Designing a nanobody against a DUF370 protein

The target is a DUF370 domain-containing protein from Bacillota. Its site combines a helical face, carrying both charged and nonpolar side chains, with neighbouring strands and a loop.

Target sequence: MYIHLGHVTLTALKNIVGIFDMDTATVQKATRNFLRQGEINHEIINVSNELPKTFVVCERKGVKKTYISPVAVGTLEKRLNRKL

Starting nanobody: DVQLQASGGGSVQAGGSLRLSCVASQNVSDFLYIGWYRQVPGSQRERVALIFSEYPFYAGSVEGRFTISRDNAKNSIYLQMNNLKPEDSAVYYCRAQDDGPYWGQGTQVTVSS

Residues are numbered sequentially along each chain, with no antibody numbering scheme. All structures and binding outcomes here are computed, not measured. Each variant is made from, and compared with, the best design so far, called the working design.

Tighter or looser binding after Y33F and L50P? Looser, by prediction. The binder's Y33 in CDR1 hydrogen-bonds to target D23, and its L50 in CDR2 rests on target L51 and P52. The variant has no reliable bound structure. Phenylalanine lacks the bonding hydroxyl and proline may distort the backbone, so either could be responsible.

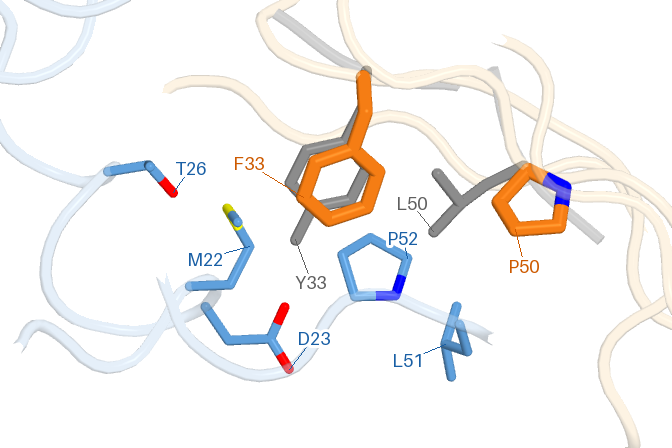
Y33F and L50P near target D23, L51 and P52, with old side chains gray, new ones orange and target residues blue. Each close-up shows one of several predicted models, with close polar atoms joined by dashes; a bond that most other predictions lack is treated as absent in the text.

After Q97N, does predicted binding go down? Yes, it does. The binder's Q97 in CDR3 only grazes target D23, T26 and V27, yet shortening it leaves the complex uncertain. Such light contacts do not explain the loss.

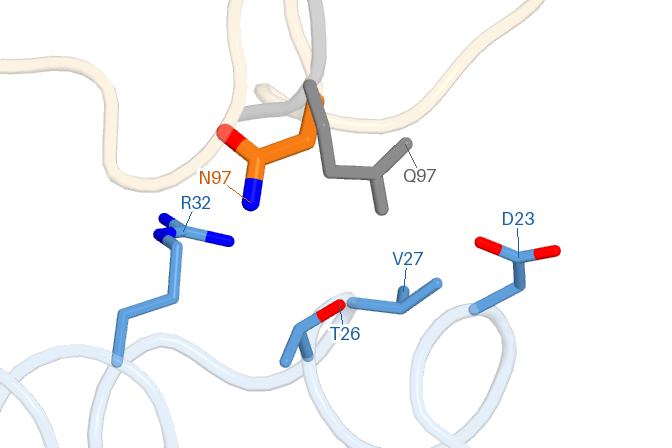
Q97N beside target D23, T26, V27 and R32.

Which way does predicted affinity move with L32F and Y55R? Upward, and both edits enter the working design. In CDR1, F32 keeps the leucine's contacts with target T26, R32 and L35 and adds R36, perhaps because a broad ring covers more of this helical surface. In CDR2, R55 skims target N46, as the tyrosine did, and also N49. Elsewhere, the binder's R47 gains a salt bridge to target D21, while its D30 loses a backbone hydrogen bond to R36. Neither edit can be credited alone.

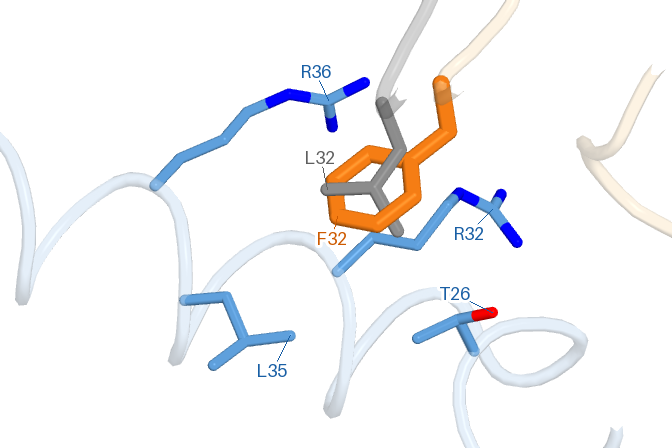
L32F against target T26, R32, L35 and R36.

Tighter or looser with Y33S and R55I? Much looser, the prediction says. The binder's Y33 both packs against and hydrogen-bonds to target D23, which serine may be too short to reach. Isoleucine replaces the charged, lightly engaged R55 with a nonpolar branch. No dependable complex emerges to separate these effects.

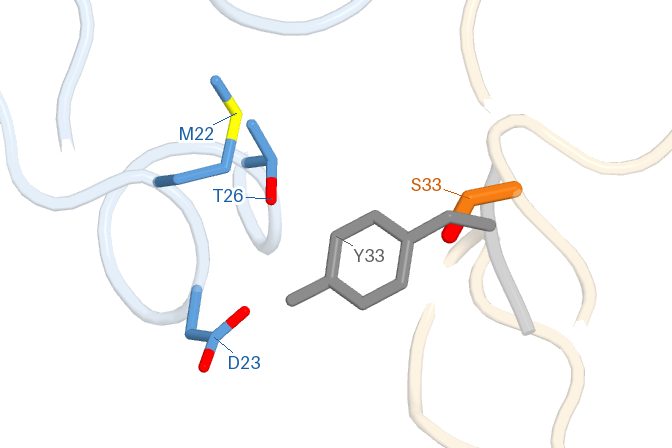
Y33S near target M22, D23 and T26.

Does R95M lower the expected binding? Yes, it goes down. The binder's R95 in CDR3 lies against target D23 and forms a salt bridge with it. Methionine is long but neutral, so the missing charge plausibly explains why the variant finds no convincing placement.

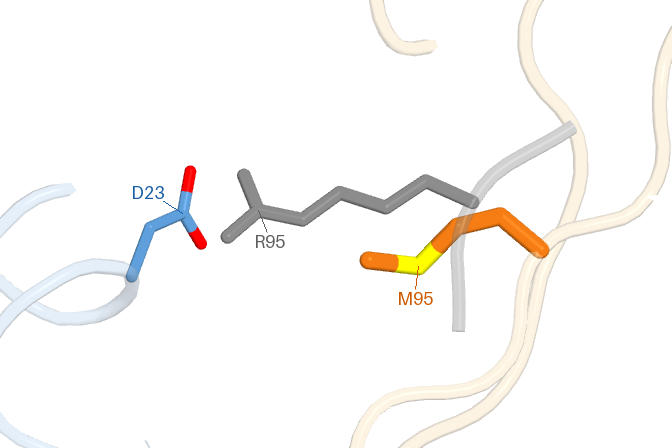
R95M beside target D23.

Where does computed affinity go with Y33N and Y58V? Sharply upward, and both edits are kept. The binder's N33 preserves the hydrogen bond to target D23 with a much smaller side chain. In CDR2, V58 loses the tyrosine's backbone hydrogen bond to target L51 and merely brushes that loop.

The gains appear elsewhere. The binder's R55 now forms a salt bridge with target E39 and a hydrogen bond to the I44 backbone, and its F52 reaches T26, though its Y37 lets go of D23 and its R47 of D21. Removing the bulky rings may let the nanobody settle differently, but each edit's share is unknown.

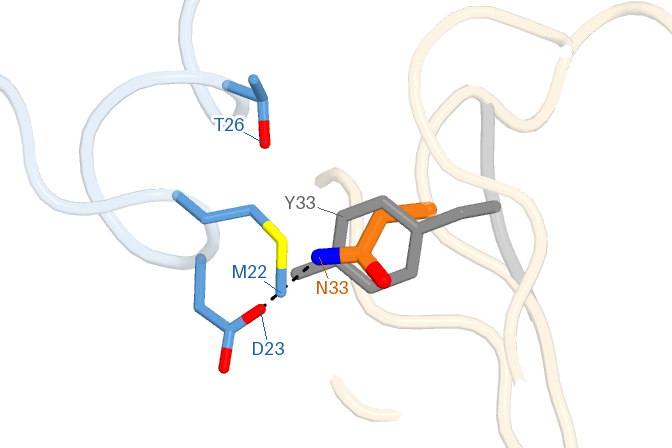
Y33N near target M22, D23 and T26.

Tighter or looser after R55Y and F57L? Far looser in the model, with no trustworthy bound structure. The binder's R55 now engages target E39, I44 and N46, and tyrosine cannot replace its salt bridge. F57 in CDR2 spreads over target N46, the loop from N49 to P52, and I68, a surface that leucine probably covers less well.

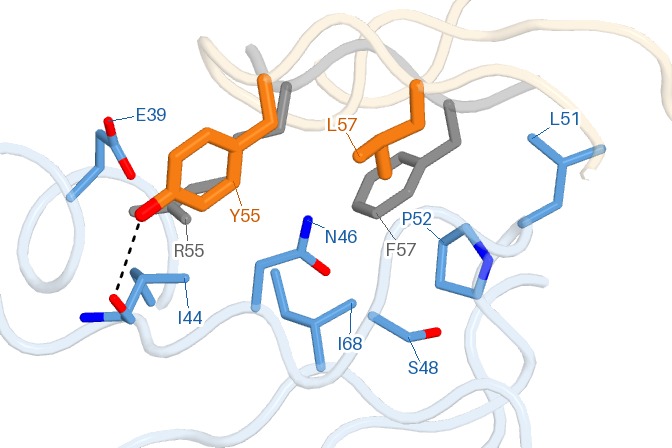
R55Y and F57L near target E39, I44, N46, L51, P52 and I68.

After Q97R, is predicted binding any weaker? No, it stays about level. The binder's arginine keeps the glutamine's packing on target D23 and adds a salt bridge. That aspartate already pairs with the binder's R95, so further charge may add little. The working design keeps Q97.

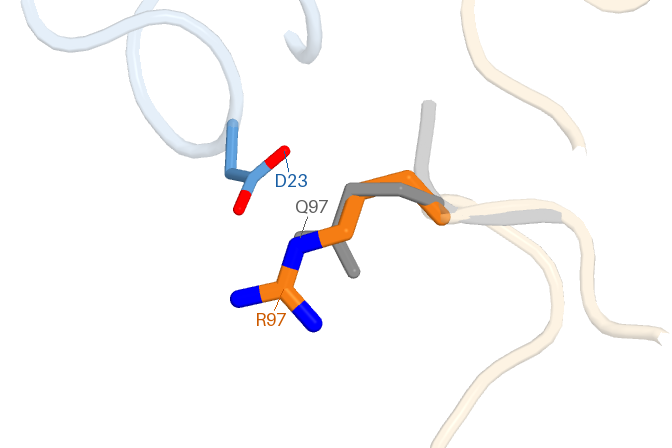
Q97R beside target D23.

Which way does modelled affinity move with F57L and R95K? Steeply downward, and the binding position becomes uncertain. The binder again loses the ring lying over target L51, P52 and I68. Lysine keeps the charge facing target D23 but lacks arginine's forked, hydrogen-bonding tip. F57L recurs in a large loss, which casts suspicion on it without clearing R95K.

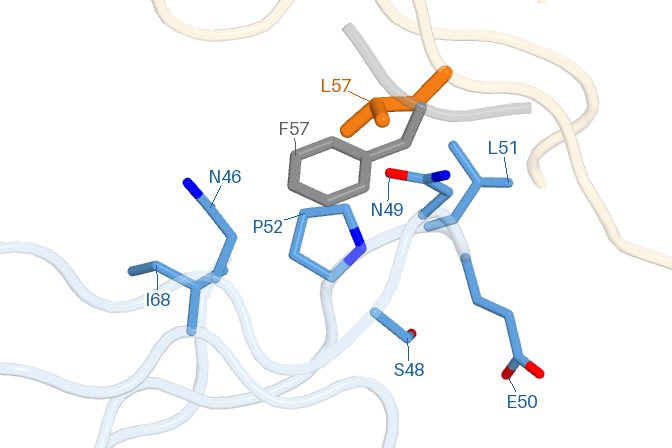
F57L near target N46, L51, P52 and I68.

Tighter or looser with D30S and Q97R? Neither, really, as predicted, so the working design stands. In CDR1, S30 hardly touches target R36, just like the aspartate before it, and R97 again bridges to target D23. Since Q97R alone changes little, D30S seems roughly neutral too.

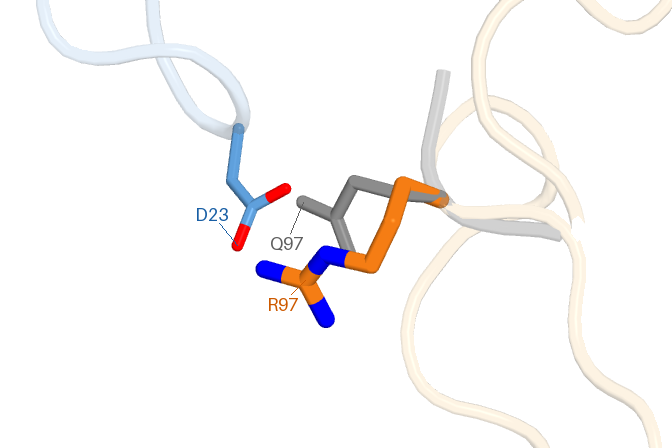
Q97R next to target D23.

Do S53R and V58T bring the expected binding down? Yes, a long way, and no reliable complex remains. The binder's S53 in CDR2 hydrogen-bonds to target E39. Arginine might seem a good partner for that acid, but it may be too bulky here. Threonine also makes the binder's position 58 more polar beside the target loop, so the cause is unresolved.

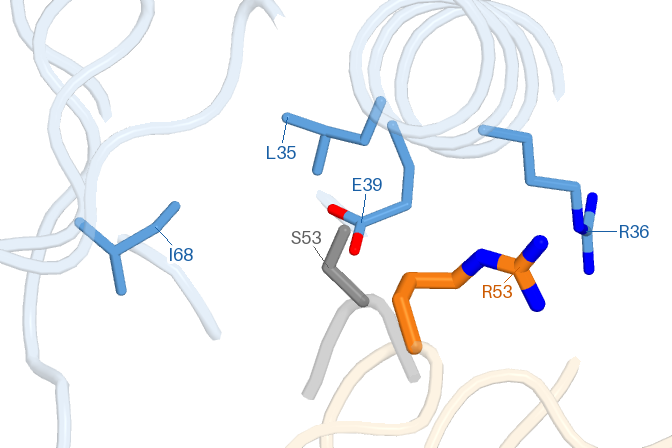
S53R near target L35, R36, E39 and I68.

Where does predicted affinity go with D30Y and D98Y? Downward. The binder's Y30 makes no lasting contact, where the aspartate grazed target R36. In CDR3, Y98 lies against target R32, as D98 did. The contacts change little, but removing acids near these arginines may weaken electrostatic attraction.

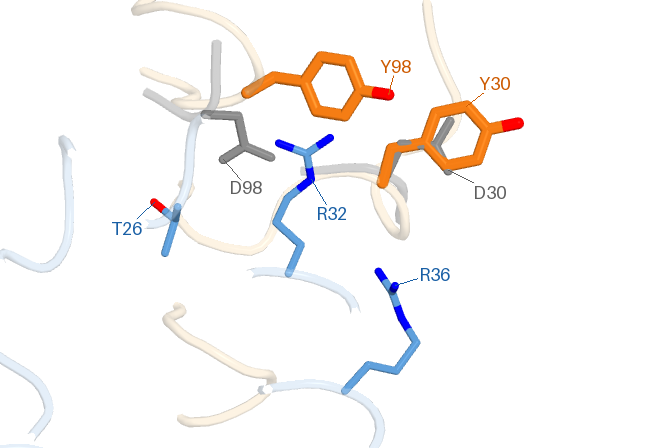
D30Y and D98Y near target T26, R32 and R36.

Tighter or looser after N33T and F57Y? Looser, according to the prediction. The binder's T33 loses the hydrogen bond to target D23. Its Y57 gains one to target N46 but leaves I68, while its R55 loses hydrogen bonds to N46 and the I44 backbone. The new hydroxyl may compete with R55, though the loss at D23 could matter as much.

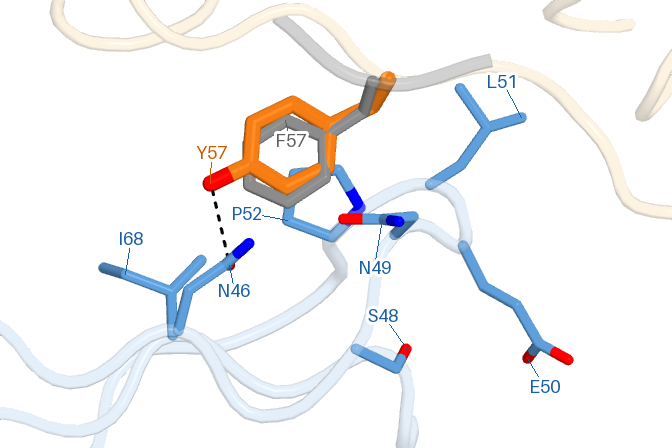
F57Y near target N46, L51, P52 and I68.

With S53G, does computed binding fall? No, it rises instead, and the edit joins the working design. The binder gives up the serine's hydrogen bond to target E39, and glycine makes no steady contact, so the contacts do not explain the gain. Glycine may relieve crowding or let CDR2 turn more easily.

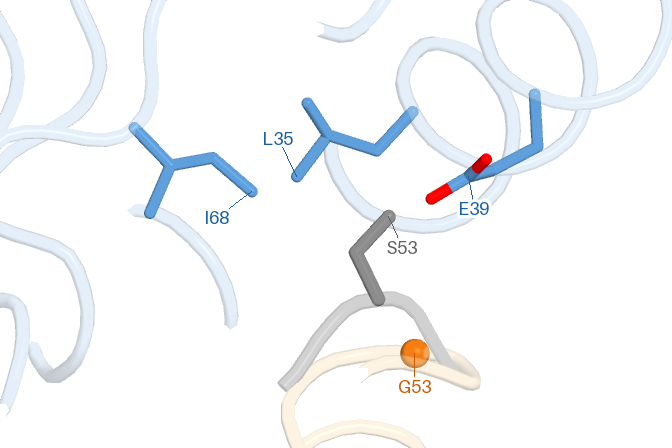
S53G near target L35, E39 and I68.

Which way does expected affinity move with F57V? Far downward, with no credible bound structure. The binder's F57 covers target N46, L51, P52 and I68, and valine is probably too small to span them. Because this edit comes alone, it is the clearest evidence that the ring matters.

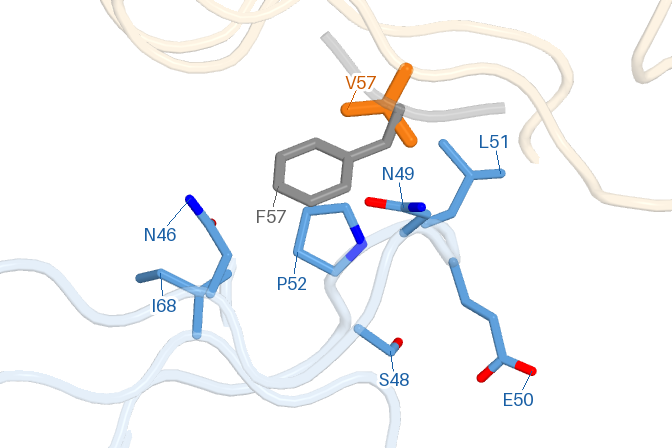
F57V near target N46, L51, P52 and I68.

Tighter or looser after F52Y and D98Q? Much looser, by prediction. The binder's F52 in CDR2 sits among target M22, T26, L35, F55 and I68. Tyrosine keeps only M22 of these, touching target P52 and hydrogen-bonding to D23 instead, which suggests that its hydroxyl suits the largely nonpolar pocket poorly. The binder's Q98 makes a backbone hydrogen bond to target R32 but lacks the aspartate's charge, and may share the blame.

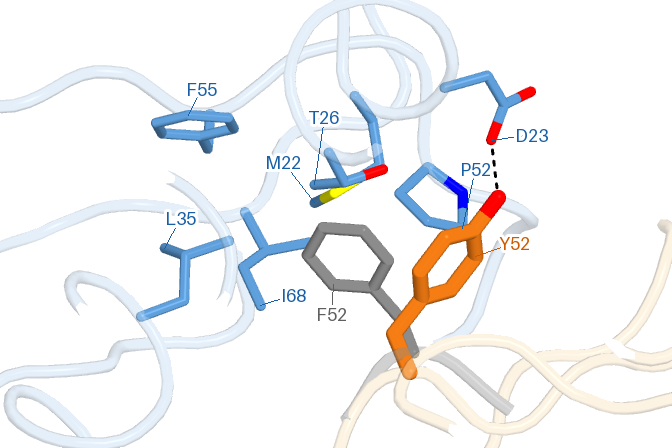
F52Y near target M22, D23, T26, L35, P52, F55 and I68.

The best design overall carries L32F, Y33N, S53G, Y55R and Y58V. It is predicted to bind far better than the start, with a confidently modelled interface.

Final nanobody: DVQLQASGGGSVQAGGSLRLSCVASQNVSDFFNIGWYRQVPGSQRERVALIFGERPFVAGSVEGRFTISRDNAKNSIYLQMNNLKPEDSAVYYCRAQDDGPYWGQGTQVTVSS

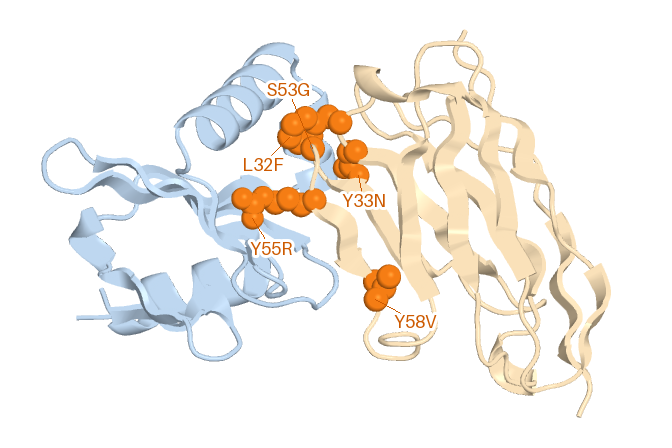
The final complex, with the target pale blue, the binder pale orange and side chains that differ from the start as orange spheres.

So what does this target want from a binder? The predictions favor phenylalanines at binder positions 32, 52 and 57: the first on the helical face by target L35 and R36, the second in the pocket around M22, L35 and I68, and the third over L51 and P52, which the binder's L50 also covers. They favor a polar cluster around target D23, with salt bridges from binder R47 and R95 and hydrogen bonds from N33 and Q97. The binder's R55 suits target E39, I44 and N46, while glycine at 53, valine at 58 and an acid at 98 complete the preferred set.

The predictions argue against shrinking the binder's F57 or Q97 and against neutralizing its R95. With less certainty, since the edits come in pairs, they disfavor hydroxyls on its rings at 52 and 57, bulk at 53 and proline at 50. An added polar contact is no guarantee: an extra salt bridge to target D23 brings no predicted gain, while giving up the serine's hydrogen bond to E39 does.